Our target is a SAM domain-containing protein from Euteleostomi.

Target sequence: MQVSSCPAGSDRRDASRQSGRDPSSWTVEDVMQFVREADPQLGPHADLFRKHEIDGKALLLLRSDMMMKYMGLKLGPALKLSYHIDRLKQGKF

Starting minibinder: MNKEIEEVIKDFKKKVKIFKKKEKKIEKKFPNNKKIISDYKLVLRFLKEALKLLIKFKNGDEETVKKAIEYVYKYFDDDWEDFLEEIIKEAQ

Predicted starting complex, target first:
């Protein structure tokens, strides 16, 4: 199969990119998968995103202080997740 | 009586002092990185709020003092400083 049969872009991506969807369209389950894959230390916190029904639109609005105050994340994980969300906003995923 | 909480207060006063200096250094070193500056200001704010809470309840009964300490440590994992250092390294 020709990986570059579509000249508009590179289609070699990891499995999490295979959906090709804009993060703003992500479901809660998509968000949970992002959290698990971003960093091994964040995996245990994925269930908080289900509990608070954080979909892709909500994920893109989250800040560290919101994660701590409203979701109960500790400071370290909140800062690390905020870093990964910021990279997501910049199109790095 | 409340010697444990006095030790915790002493530790948080030290952290506030250190992080005031660190936040100023970050603003100087990365003046255009609003994200990392905001992260350091957030850390400093939470440290100050924790210290204020501990001082407010330091003269309470043993149960009140214990709950205040537990509440403060609800937000501070053991390695949050290491996470900040990782983020700085990524920011250059």
């Amino acid at each position: 199969m020709q990986v570059s049969s579509c000249p508009a872009g590179s289609d070699r991506r990891d499995a999490s990119r295979q959906s090709g969807r804009d993060p703003s369209s992500w479901t809660v389950e998509d968000v949970m998968q992002f959290v698990r894959e971003a960093d091994p230390q964040l995996g245990p916190h994925a269930d908080l995103f289900r509990k608070h029904e954080i979909d892709g639109k909500a994920l893109l609005l989250l800040r560290s202080d919101m994660m701590m105050k409203y979701m109960g994340l500790k400071l370290g994980p909140a800062l690390k997740l905020s870093y990964h969300i910021d990279r997501l906003k910049q199109g790095k995923f | 009586m409340n010697k444990e909480i006095e030790e915790v207060i002493k530790d948080f006063k030290k952290k506030v002092k250190i992080f005031k200096k660190k936040e100023k250094k970050i603003e100087k070193k990365f003046p255009n990185n609003k994200k990392i500056i905001s992260d350091y200001k957030l850390v400093l704010r939470f440290l100050k709020e924790a210290l204020k809470l501990l001082i407010k309840f330091k003269n309470g009964d043993e149960e009140t003092v214990k709950k205040a300490i537990e509440y403060v440590y609800k937000y501070f994992d053991d390695d949050w400083e290491d996470f900040l250092e990782e983020i700085i390294k990524e920011a250059q």

Every structure and outcome here is computed, so the verdicts reflect predicted interface scores and not measured affinities.

## Mutant 1: F46M and W80E

We begin with F46M and W80E, and the mutant comes out far behind the starting design in the prediction. In that design, binder Phe46 rests against target Met68, and binder Trp80 against target Leu75. The mutant has no reliable placement. A charged glutamate is probably a poor partner for leucine, but we can't separate the two replacements.

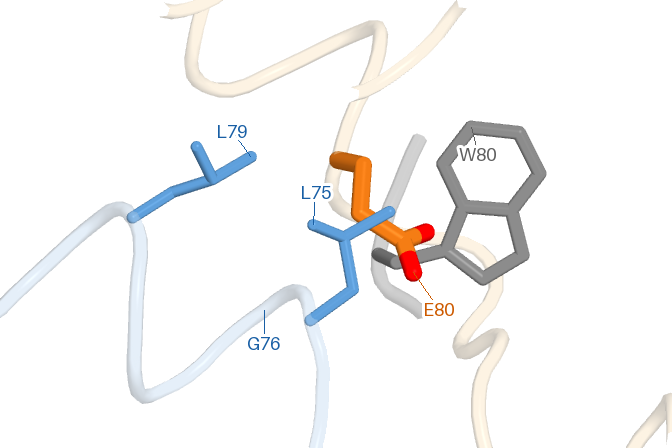
W80E near target Leu75, Gly76 and Leu79, with the old side chain gray, the new one orange and target residues blue. The close-ups each come from a single predicted structure, whose polar contacts are dashed; only those that persist from model to model count as bonds in the text.

## Mutant 2: L84M and I87V

Replacing two fourth-helix residues, L84M and I87V, gives a mutant that is inferior by the score. Binder Leu84 only grazes target Leu79, while binder Ile87 lies against target Leu79 and Tyr83. No convincing complex emerges. Both replacements stay nonpolar, so shape may matter here as well.

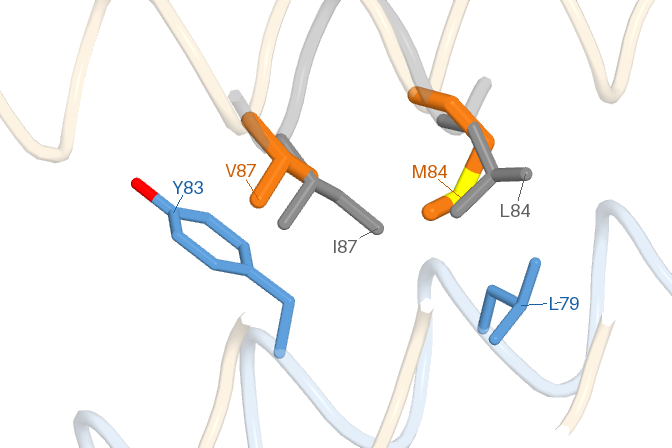
I87V and L84M beside target Leu79 and Tyr83.

## Mutant 3: L42M and D77S

With L42M and D77S, the prediction puts the mutant behind. Binder Leu42 just brushes target Ser64 and Asp65. Binder Asp77, in a loop, touches target Lys74 and hydrogen-bonds to the backbone of target Gly76. A shorter, neutral serine might miss that bond, but the mutant's position is too uncertain to tell.

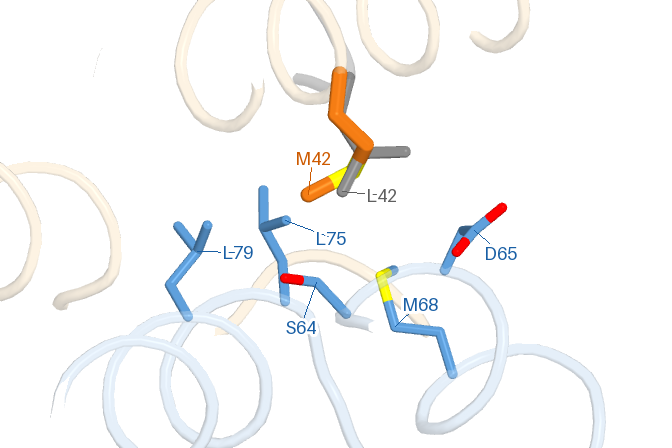
L42M among target Ser64, Asp65, Met68, Leu75 and Leu79.

## Mutant 4: F83L

F83L, on its own, is inferior by the score. The ring of binder Phe83 covers target Gln41, Gly76, Pro77 and Lys80, and with leucine the model finds no dependable fit. Leucine is also hydrophobic, which suggests that the broad, flat ring is what suits this surface.

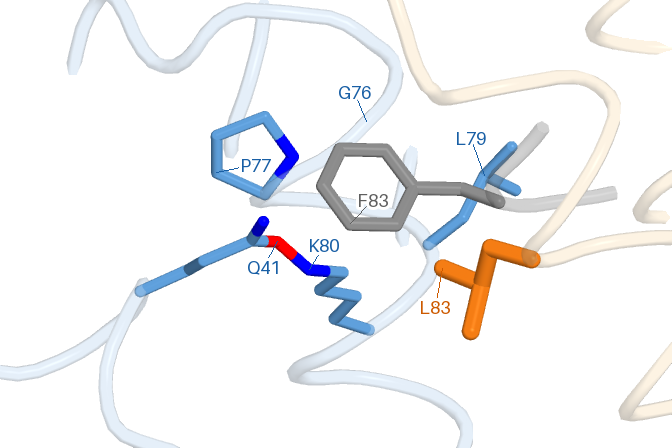
F83L with target Gln41, Gly76, Pro77, Leu79 and Lys80.

## Mutant 5: K74A and E90D

K74A and E90D together come out about level. Binder residue 74 hardly meets target Lys74, whether as lysine or alanine. Binder Glu90 both touches and hydrogen-bonds to target Tyr83, while the shorter aspartate keeps only the touch. That bond seems dispensable, and the starting sequence remains the working design.

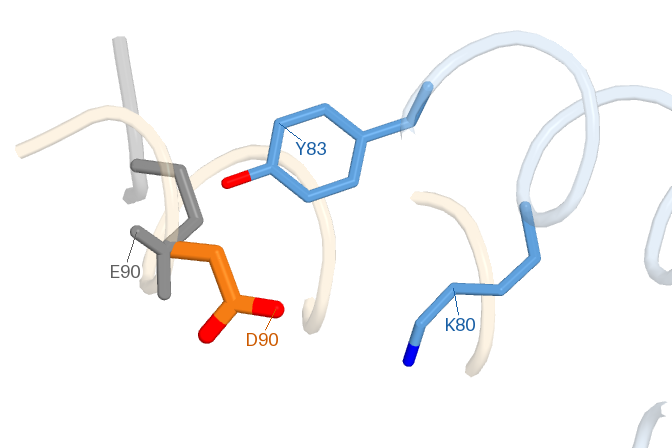
E90D next to target Lys80 and Tyr83.

## Mutant 6: V43Q and Y73N

Next come V43Q and Y73N, a pair that is far inferior by the score. Binder Val43 sits against target Leu75, and binder Tyr73 makes a backbone hydrogen bond to target Lys74. The mutant cannot be placed with confidence. A polar amide may suit the leucine poorly, or losing the tyrosine ring may unsettle the binder's third helix.

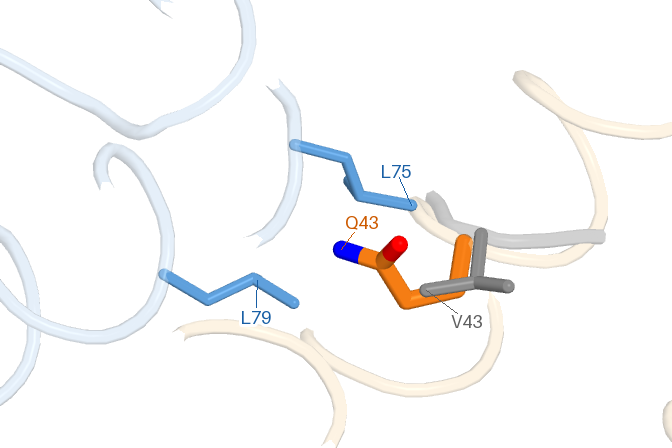
V43Q laid onto the earlier design's pose, near target Leu75 and Leu79.

## Mutant 7: Y75N

Y75N leaves the score essentially unchanged. Like binder Tyr75, the asparagine touches target Met68 and forms a backbone-to-backbone hydrogen bond with target Leu75. That bond needs no particular side chain, which may explain the tolerance. The working design keeps its tyrosine.

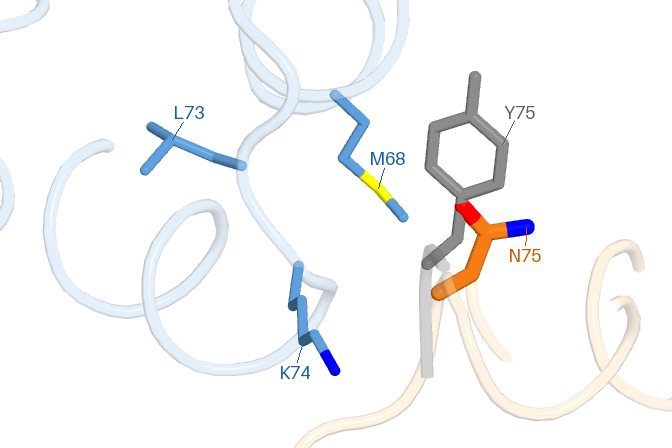
Y75N alongside target Met68, Leu73 and Lys74.

## Mutant 8: D39S

The single replacement D39S comes out behind in the prediction. Binder Asp39, in the second helix, leans on target Leu79, which serine scarcely reaches. Binder Leu42 now meets that leucine. Meanwhile, binder Lys35 loses its hydrogen bond to target Ser82, touches target Tyr83 and approaches the like charge of target Arg87. The lost bond and the repulsion could account for the decline.

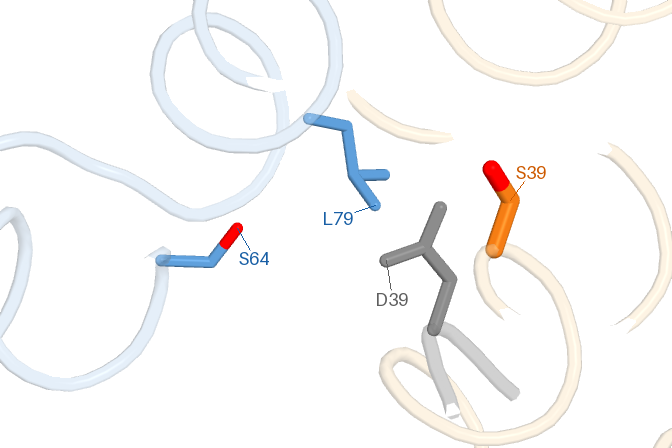
D39S with target Ser64 and Leu79.

## Mutant 9: D39S and F46Q

Now D39S is combined with F46Q, and this mutant comes out far ahead in the prediction. Binder Phe46 offered only packing against target Met68. Glutamine keeps that contact, adds target Leu75, and hydrogen-bonds to target Ser64 and Asp65. Its amide plausibly suits this boundary between polar and nonpolar surface.

The binder also shifts. Its Ser39 lightly touches target Leu79 and Tyr83, and its Lys35 trades the bond to target Ser82 for contacts with target Tyr83, Arg87 and Gln90. Binder Tyr75 leaves target Met68, and binder Phe76 leaves target Leu75.

Since D39S alone falls behind, F46Q appears to make the difference, though it may need the serine. We carry both forward in the new working design.

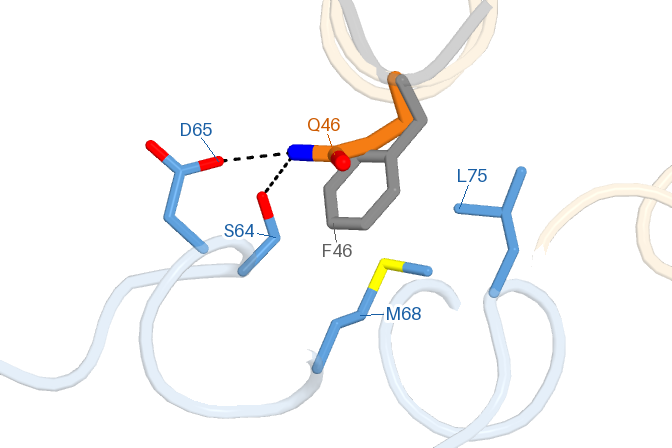
F46Q, with the old binder laid onto the new pose, near target Ser64, Asp65, Met68 and Leu75.

## Mutant 10: F83D

By the score, F83D is inferior to the new working design. Binder Phe83 now lies across target Leu79, Lys80 and Tyr83, whereas aspartate touches only target Gly76 and Lys80. The binder moves, gaining contacts that include a salt bridge from its Glu49 to target Lys69. However, hydrogen bonds from binder Ser38 to target Asp86 and from binder Gln46 to target Ser64 disappear. Again, the ring seems hard to replace.

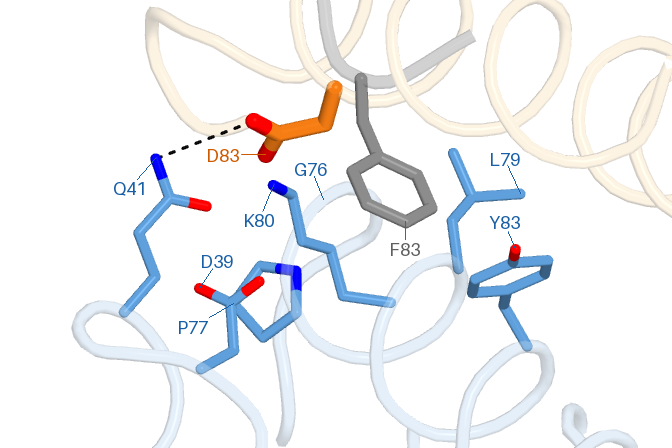
F83D amid target Asp39, Gln41, Gly76, Pro77, Leu79, Lys80 and Tyr83.

## Mutant 11: W80D

The prediction for W80D falls far behind. Binder Trp80 rests on target Leu75, and with aspartate there is no trustworthy complex. This isolates position 80 and agrees with the earlier glutamate mutant: an acid apparently cannot stand in for a large hydrophobic ring.

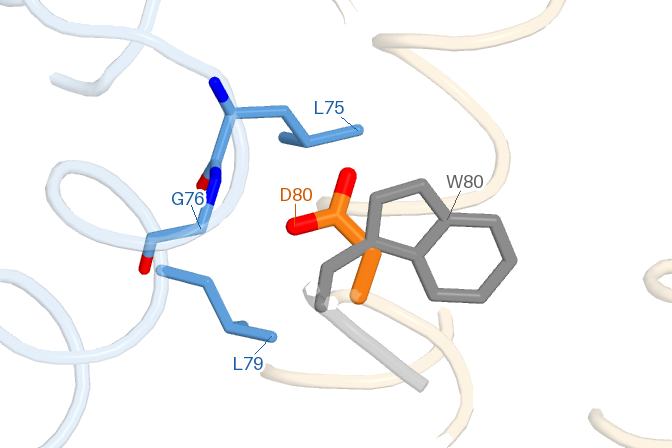
W80D laid onto the earlier design's pose, beside target Leu75, Gly76 and Leu79.

## Mutant 12: E86W

E86W proves far inferior by the score. Binder Glu86 forms a salt bridge with target Lys80 in the starting design, but has no consistent partner in the working design. The tryptophan mutant has no reliable placement, and the contacts don't explain why.

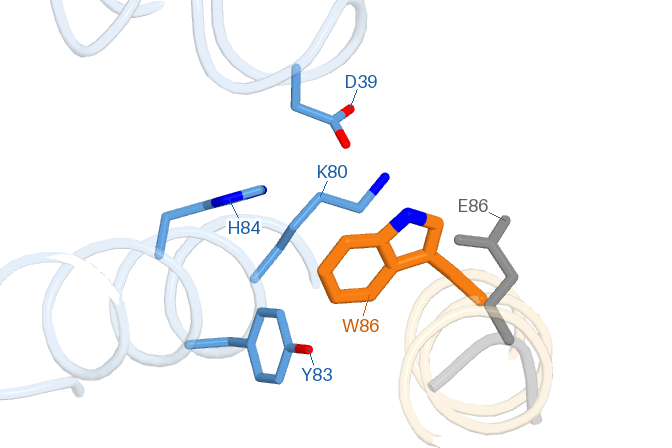
E86W near target Asp39, Lys80, Tyr83 and His84.

## Mutant 13: N33E and E86W

Pairing N33E with E86W also lands far behind in the prediction. Neither binder Asn33, in a loop, nor binder Glu86 steadily touches the target, and the mutant's placement is again uncertain. E86W alone produces such a drop, so we learn only that N33E doesn't rescue it.

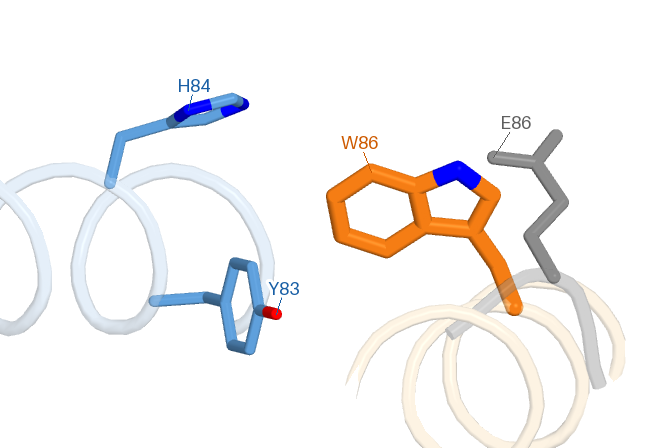
E86W with target Tyr83 and His84.

## Mutant 14: K35L

K35L is superior by the score. Binder Lys35 lies against target Tyr83, Arg87 and Gln90, and leucine keeps those contacts while adding target Asp86. It probably helps by removing a positive charge beside the arginine while still offering a nonpolar surface to the tyrosine. This mutant becomes the working design.

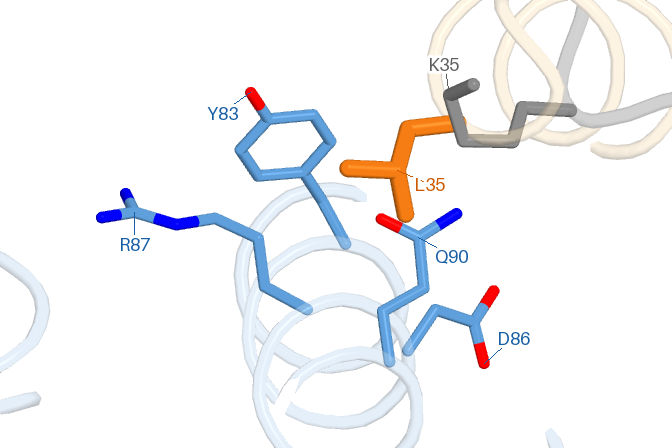
K35L against target Tyr83, Asp86, Arg87 and Gln90.

## Mutant 15: W80D

We return to W80D, now with Leu35 in the binder, and it comes out far behind in the prediction. Removing binder Trp80 from target Leu75 again leaves no credible complex. The gain at position 35 apparently cannot make up for that ring.

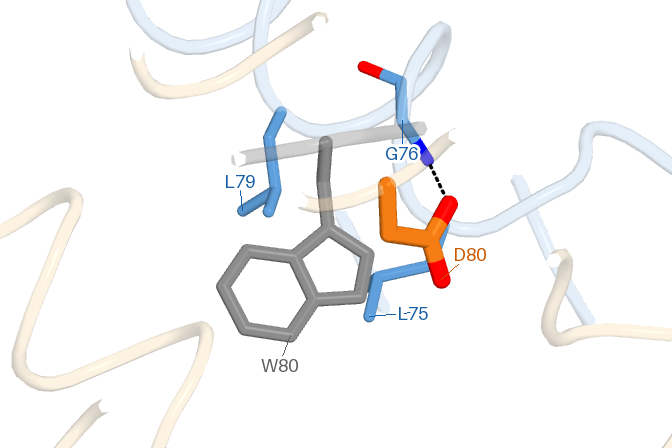
W80D near target Leu75, Gly76 and Leu79.

## Mutant 16: L42W and F83W

Two tryptophans, L42W and F83W, make the mutant far inferior by the score. Binder Leu42 touches target Ser64 and Leu79. Tryptophan extends this to target Met68, Leu75, Ala78 and Ser82, hydrogen-bonding to the last. At binder position 83, the larger ring keeps target Lys80 but exchanges target Leu79 and Tyr83 for Gln41, Gly76 and Pro77.

The salt bridge from binder Glu86 to target Lys80 also returns. More contacts, then, don't guarantee a better prediction. The bulk may disturb the fit, but we can't assign that to either replacement.

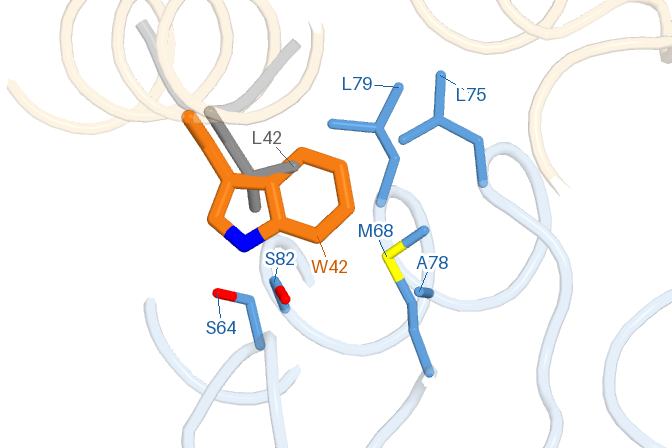
L42W among target Ser64, Met68, Leu75, Ala78, Leu79 and Ser82.

## What this target wants

The best design overall carries K35L, D39S and F46Q. It comes out far ahead of the start in the prediction, with a confidently modelled interface.

Final sequence: MNKEIEEVIKDFKKKVKIFKKKEKKIEKKFPNNKLIISSYKLVLRQLKEALKLLIKFKNGDEETVKKAIEYVYKYFDDDWEDFLEEIIKEAQ

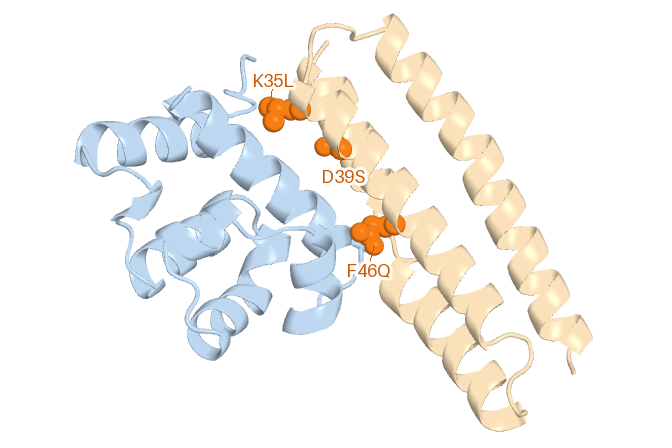
The final complex, with the target pale blue, the binder pale orange and side chains that differ from the start as orange spheres.

The predictions favor a hydrophobic center. Binder Trp80 covers target Leu75, binder Leu42, Val43, Phe83 and Leu84 gather around target Leu79, and binder Phe83 and Ile87 meet target Tyr83. The clearest single-replacement evidence supports keeping tryptophan at 80 and phenylalanine at 83.

At the edges, they favor leucine over lysine at binder position 35, facing target Tyr83 and Arg87. They also favor glutamine at 46, accompanied by serine at 39, where its amide can bond to target Ser64 while the side chain lies against target Met68 and Leu75. Binder position 75 supplies a backbone bond to target Leu75 and, at least in the starting design, tolerates asparagine.

The predictions argue against acids at binder positions 80 and 83, leucine at 83, tryptophan at 86, tryptophans at 42 and 83 together, and serine at 39 without the glutamine at 46.